# Nanobody mutations at a strand and helix site on a YjbQ family protein

A surface that combines exposed backbone, aliphatic side chains and charged groups poses a mixed chemical problem: a binder has to cover the nonpolar atoms while replacing the water it strips from the polar ones. The site studied here, on a bacterial YjbQ family protein, presented all three along a strand edge and a neighboring helix.

Target sequence: MGELLHVRTTATKEVVDLTDRVQTIVRQAKMKEGLCCLFVSHTTAGLTTGEIGEGTEEDFLQIVEQIIPRIRFRHAHDPSHAWSHMAASLLGPSLAIPVSSGKLALGTWQSVMLVELDGPRERTIHCMLYPERQL

Starting nanobody (VHH) sequence: QVQLVESGGGLVQAGGSLRLSCAASGSISSNYLMGWYRQAPGKQRELVAAIFDDRMWIYADSVKGRFTISRDNAKNTVYLQMNSLKPGDTAVYYCNLDTTRRNGGTDYWGQGTQVTVSS

Backbone model:
């Protein structure tokens, strides 16, 4: 029980707001109560939540760049690509979001974010829906 | 209020192609999902493909690689190019437009167009 969400990113590093698209998937599946699980099946992009708007997402990317250092990577990859693999792993590839009353149970300022770290690319996100067991 | 008009269905031999169109008219708020569902006799309606914009889209696994969805935002029209058609693709194809956002929304359905794929 799941959908494949395809996203074309347009920049080397980018935050893409998935919130309304995921909410549409939940609505079309008619799930009122349960769990929405997202998983990005790529090693150079991650999933998280955060605030989007007024440059906040650009600030987020700058913070990621500053706190994940560019070290001498041991394996023979382009160093910028090795960095993006590490950053994506630290961000994490998945989210589990409760659904209540047919809506993602997000905070007012909380958006679902795909974080592109090695774009532009076509990215695939699994959206798996698990209805609450009816008792 | 939104109205959806599908066109492009018909009869085609297996391996052939068809192109479906769905034009939306009426009062449409910004940011909506358009696409197609299909229903074969005795089966439940299932997603075929949908598109949010030129950056985000969805395909059912059974049609990936064979069907291509696209959208003309100026005309509020979505297209489904259907290649390498199989008898199992025979169904009524319904256009859907969904305005869902985190705080509400609704959807609209067309009347459907028949696609028949003969052996």

All structures and binding effects were computed, not measured, and may be mistaken. Residues are numbered sequentially along each chain, not by an antibody scheme. Every mutation was in the nanobody, and each mutant was built from and compared with the working design, meaning the best one up to that point.

## The strand edge and the helix end

The first mutant combined I58L in CDR2 with R101T in CDR3. I58 had rested against target I25, while R101 only grazed target D20 and Q23. Predicted binding was improved, and both mutations entered the working design. L58 reached target L5 as well as I25, bridging strand and helix, and T101 settled against target D20. Leucine branches farther from the backbone than isoleucine, which may have suited this nonpolar patch, although either mutation could have supplied the gain.

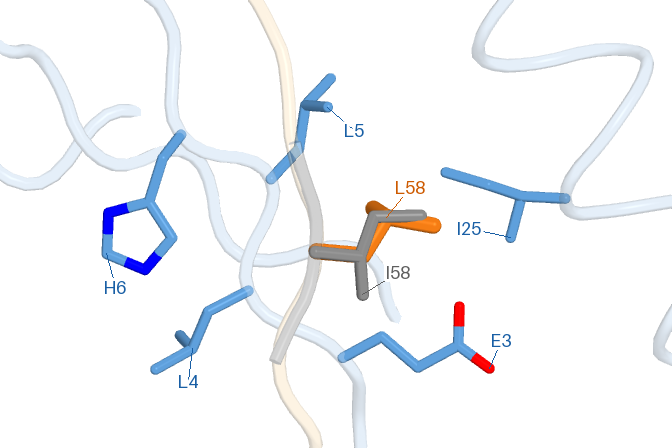
I58L beside target L5 and I25, with the old side chain gray, the new one orange and target residues blue. Throughout, dashed lines are the polar contacts of just the one model drawn; a bond that most other predictions lack is treated as absent in the text.

Y59L was next paired with D98E. Y59 had lain against target H6 and shared a backbone hydrogen bond with target L4, while D98 hydrogen-bonded to Q28 at the end of the target helix. This mutant was a poorer predicted binder. L59 kept the backbone bond but lost the histidine contact. E98 traded its hydrogen bond for a salt bridge with target R27, and binder N96 also lost its bond to Q28, suggesting that the longer acid disturbed the local polar network.

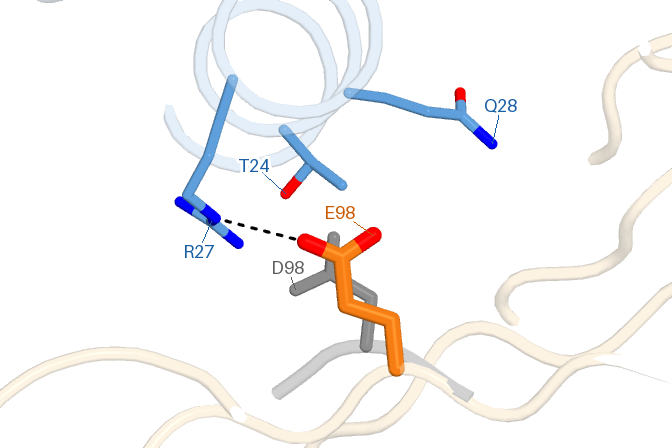
D98E with target T24, R27 and Q28.

M56E and D98W replaced a methionine lodged among target V7, L18 and R21 and the aspartate bonded to target Q28. The predicted effect was strongly negative. No reliable binding pose emerged, so new contacts could not be assigned. Burying a carboxylate beside valine and leucine would be expected to be costly, but the bulky tryptophan may also have interfered.

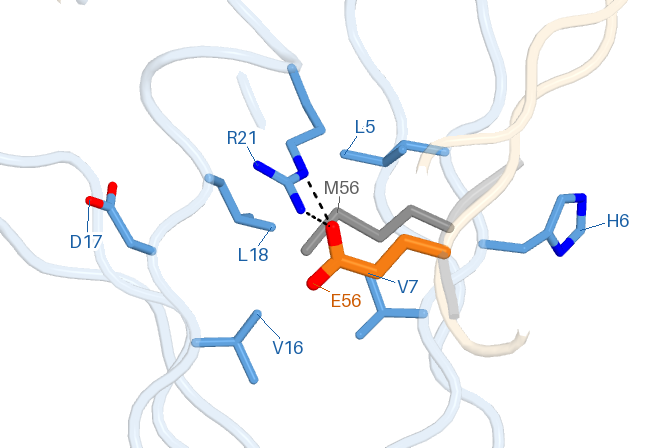
M56E with target V7, L18 and R21.

T106A and D107E altered two CDR3 residues that each made only glancing contact with target R27. Predicted binding was essentially unchanged, and neither mutation was kept. A106 had no persistent partner and E107 merely brushed target Q28, consistent with peripheral positions that tolerated modest changes.

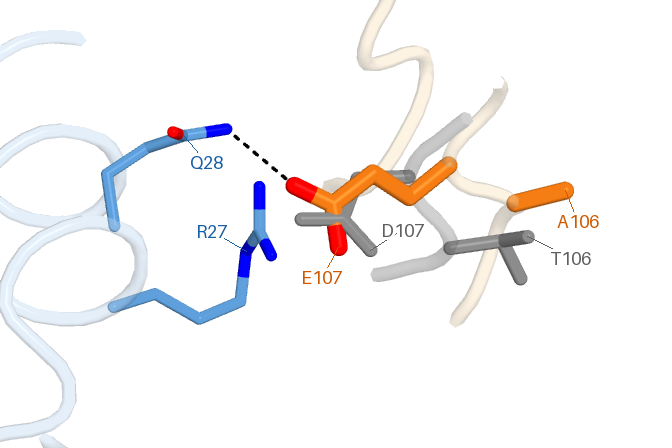
D107E and T106A near target R27 and Q28.

## CDR2 along the target strand

R55G was combined with Y59N. R55 had hydrogen-bonded to the backbone of target R8, touched target T10 and formed a salt bridge with target E14; Y59 contacted target L4 and H6. The mutant was predicted to bind better and became the working design. N59 kept the backbone pairing, packed against L4 and added a hydrogen bond to H6. G55 made no steady contact, but binder D54 exchanged its bond to R8 for a salt bridge with target R21, and binder Y32 engaged target R21 and T24. Glycine may have let the loop turn toward the helix, though its contribution could not be separated from that of N59.

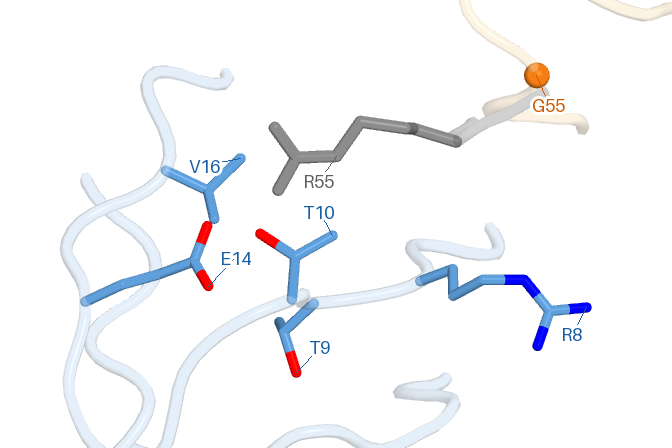
R55G with target R8, T10 and E14.

N59I and D98L put aliphatic side chains at two polar positions. The N59 side chain had bonded to target H6, and D98 by now held both target R27 and Q28. Predicted binding was reduced. I59 retained its contacts with target L4 but could not hydrogen-bond to the histidine, L98 simply leaned on R27, and binder Y32 lost its bond to target R21. Nonpolar contact apparently did not repay the lost polar interactions.

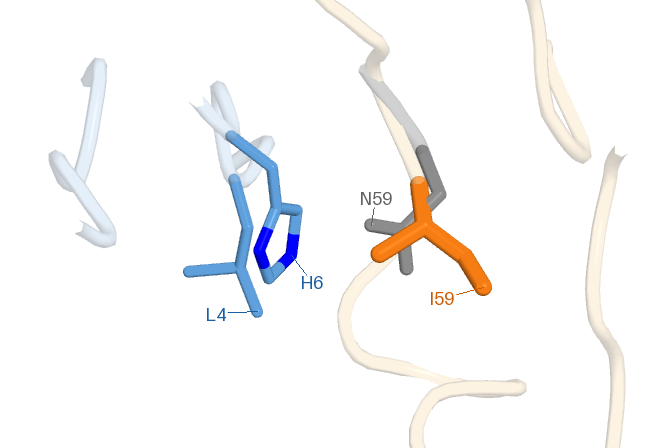
N59I beside target L4 and H6.

D54K reversed the charge paired with target R21, while L58F enlarged the residue spanning target L5 and I25. This mutant was expected to be a much weaker binder. F58 touched the same two residues, but K54 found no stable partner, and the bond from binder Y32 to R21 disappeared. Placing a cation near the arginine was a likely cause, possibly compounded by a poor fit of the rigid ring.

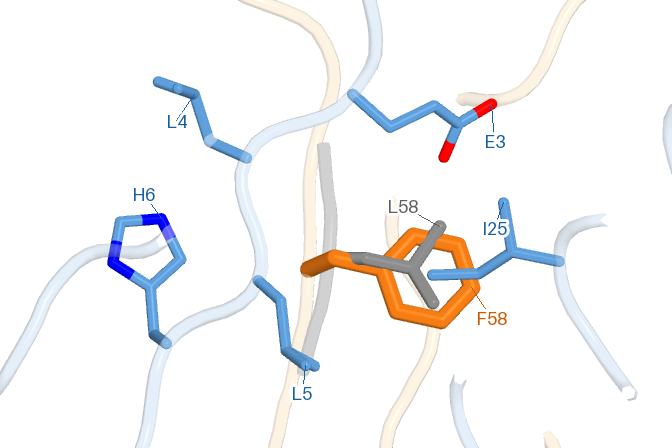
L58F with target L5 and I25.

L58V and N59L changed adjacent residues, the first in contact with target L5 and I25 and the second with target L4 and H6. Predicted binding was sharply reduced. V58 touched target E3 and I25 but no longer reached L5. L59 preserved the backbone pairing and lay against H6 without bonding to it. The loss probably reflected a shortened hydrophobic bridge, a missing hydrogen bond, or both.

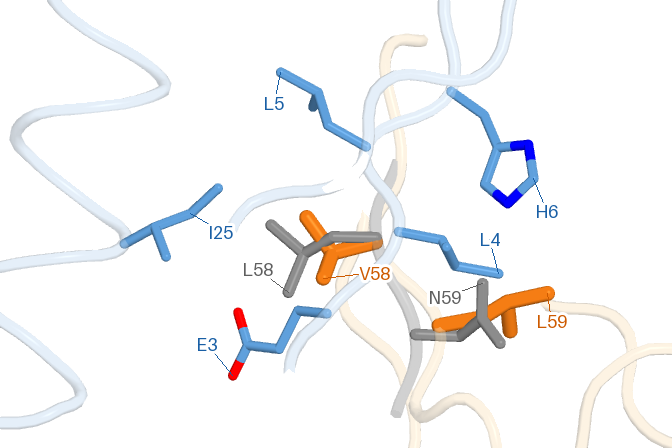
L58V and N59L with target E3, L4, L5, H6 and I25.

## The helix face and the adjoining strand

Y32S in CDR1 and D54W in CDR2 both affected partners of target R21. Y32 had hydrogen-bonded to it and packed against it and target T24, while D54 supplied a salt bridge. The result was a far poorer predicted binder, for which no dependable complex could be modelled. Removing two partners of one arginine was a plausible explanation, as was crowding by the tryptophan.

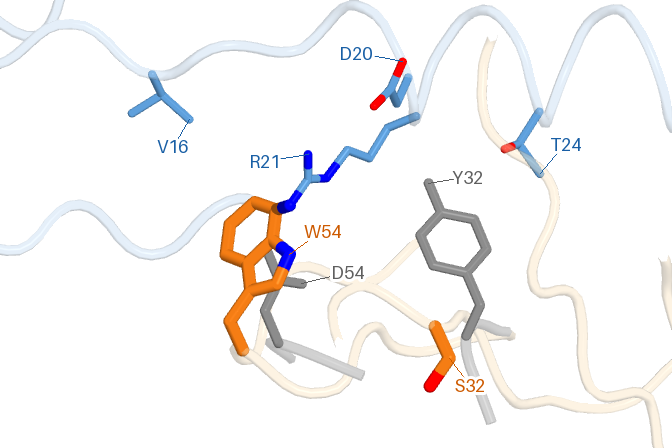
Y32S and D54W with target D20, R21 and T24.

In the L33F and L58E mutant, the replaced leucines had touched target Q28 and the target L5 and I25 pair, respectively. It was predicted to bind much worse, and its position on the target was uncertain. A charge on the nonpolar patch would probably carry a large desolvation penalty, although the added ring at position 33 may have shared responsibility.

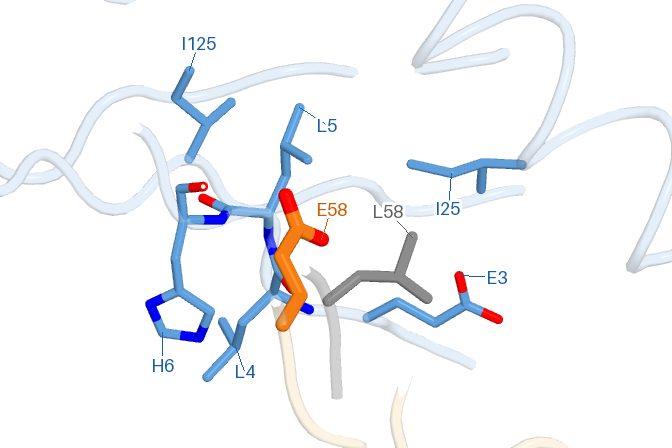
L58E laid onto the earlier design's pose, near target L5, I25 and I125.

Y32R replaced the tyrosine on target R21 and T24, and L58M the leucine on target L5 and I25. The predicted effect was negative. M58 maintained both nonpolar contacts, whereas R32 brought its positive charge close to R21. Repulsion was the more evident explanation, but a cost from the more flexible methionine could not be excluded.

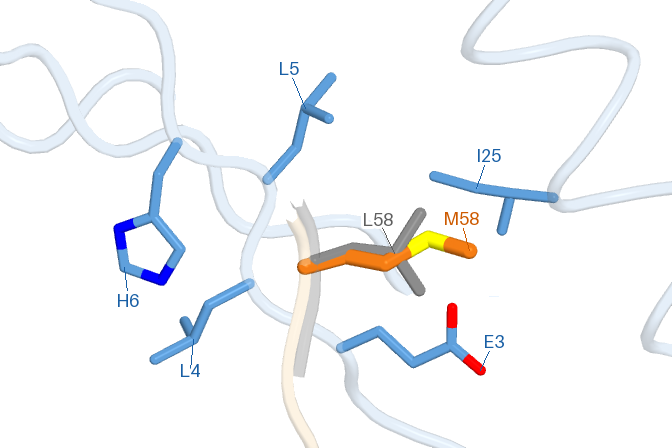
L58M beside target L5 and I25.

Y32W enlarged that same tyrosine, and T100S removed a methyl group from a residue resting on target R27. The mutant was predicted to bind about as well as the working design and was not adopted. S100 hydrogen-bonded to R27, while W32 had no lasting target contact. Either the tyrosine's interactions were dispensable, or the serine's bond offset their loss.

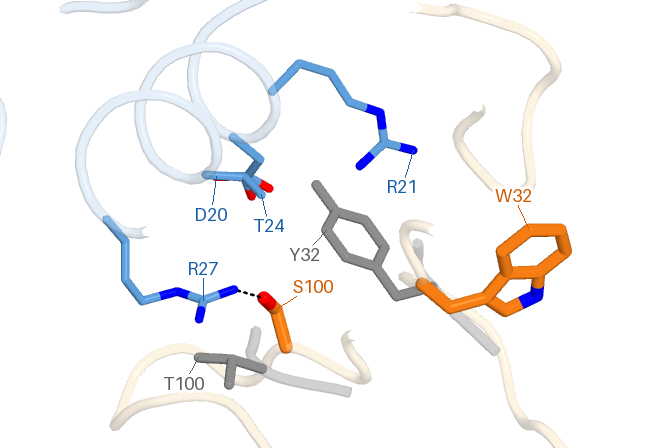
Y32W and T100S with target R21, T24 and R27.

N59E and D98N added a charge at one position and removed one at another. N59 had bonded to target L4 and H6, and D98 to target R27 and Q28. The predicted effect was roughly neutral, so the working design stood. E59 preserved both hydrogen bonds, supporting the idea that a polar partner for H6 mattered more than its exact identity. N98 only packed against Q28, so the aspartate's salt bridge appeared nonessential, unless E59 compensated for it.

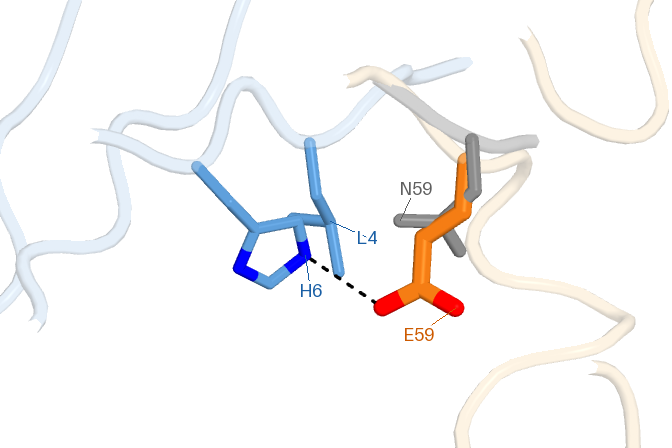
N59E with target L4 and H6.

L33M was introduced together with F52G. L33 had contacted target Q28, and the F52 ring had covered target R21 and T24. This mutant was expected to be a stronger binder, and both mutations were carried forward. G52 scarcely touched R21, but M33 now lay against it. Binder N31 gained hydrogen bonds to target D20 and R21, and binder Y32 bonded to R21 through its backbone instead of its side chain. Removing the ring may have made room for CDR1 to approach the helix, although neither mutation was tested alone.

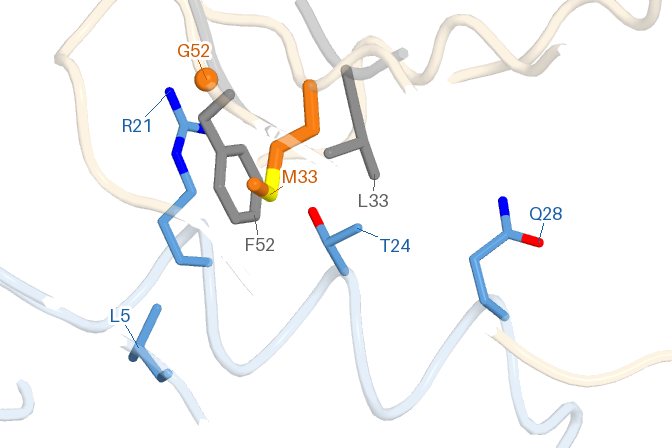
F52G and L33M with target L5, R21, T24 and Q28.

M33Y and T101I changed residues that lay against target R21 and D20, respectively. Predicted binding was greatly reduced. Y33 touched target R21 and T24, I101 remained on D20, and binder N31 lost its hydrogen bond to R21. The ring may have displaced CDR1, and isoleucine may have suited the acidic neighbor poorly, but these small contact changes did not fully explain so large a loss.

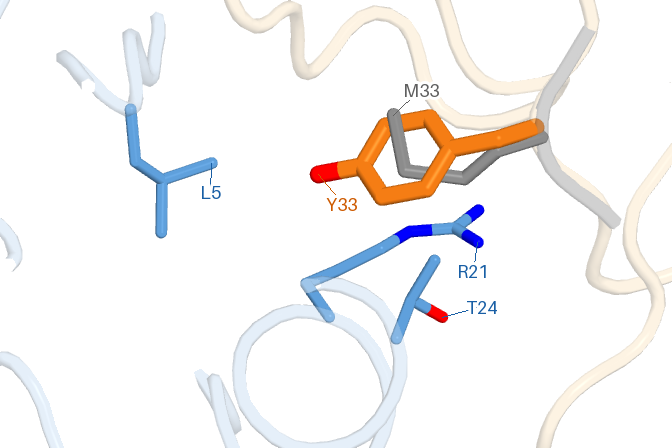
M33Y with target L5, R21 and T24.

M33Q was paired with W57E. M33 had packed against target R21, while W57 lay against target H6 and paired with its backbone. The mutant was a much poorer predicted binder and yielded no trustworthy pose. Glutamate could in principle make the same backbone bond, so the likelier causes were loss of the tryptophan's broad packing surface, greater polarity at position 33, or both.

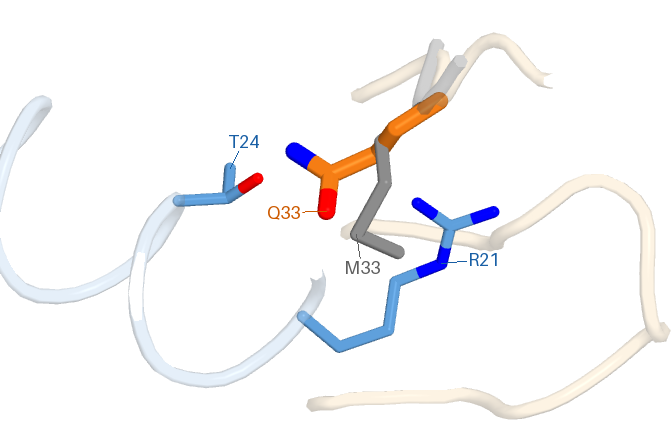
M33Q laid onto the earlier design's pose, near target R21 and T24.

## The interface as a whole

The best design carried L33M, F52G, R55G, I58L, Y59N and R101T. It was predicted to bind far better than the starting nanobody, and its interface was modelled with confidence.

Final sequence: QVQLVESGGGLVQAGGSLRLSCAASGSISSNYMMGWYRQAPGKQRELVAAIGDDGMWLNADSVKGRFTISRDNAKNTVYLQMNSLKPGDTAVYYCNLDTTTRNGGTDYWGQGTQVTVSS

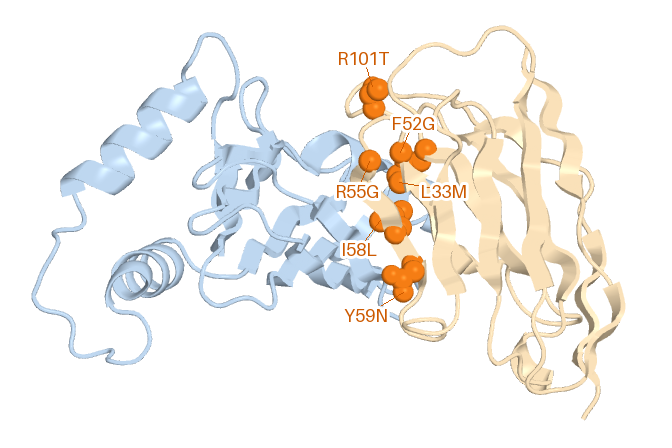
The final complex, with the target pale blue, the binder pale orange and side chains that differ from the start as orange spheres.

Along the strand, the predictions favored backbone pairing of binder positions 57 and 59 with target H6 and L4, supported by tryptophan at 57 and a hydrogen-bonding side chain, asparagine or glutamate, at 59. Between strand and helix they favored aliphatic packing, with binder M56 on target L5, V7 and L18, and binder L58 across target L5 and I25.

On the helix, the favored arrangement surrounded target R21 with the binder's acidic D53 and D54, polar N31 and flexible M33, with glycines at 52 and 55 in place of larger residues that had made more contacts of their own. Binder D98, T100 and D107 gave target R27 and Q28 polar partners and tolerated some conservative changes, while binder T101 and R102 engaged target D20.

The predictions disfavored mutants with positive charge near target R21, acids at binder positions 56 to 58, aromatic rings at 33, or nonpolar replacements at 54, 59 and 98. Because mutations were always made in pairs, each of these single-position preferences remained an inference.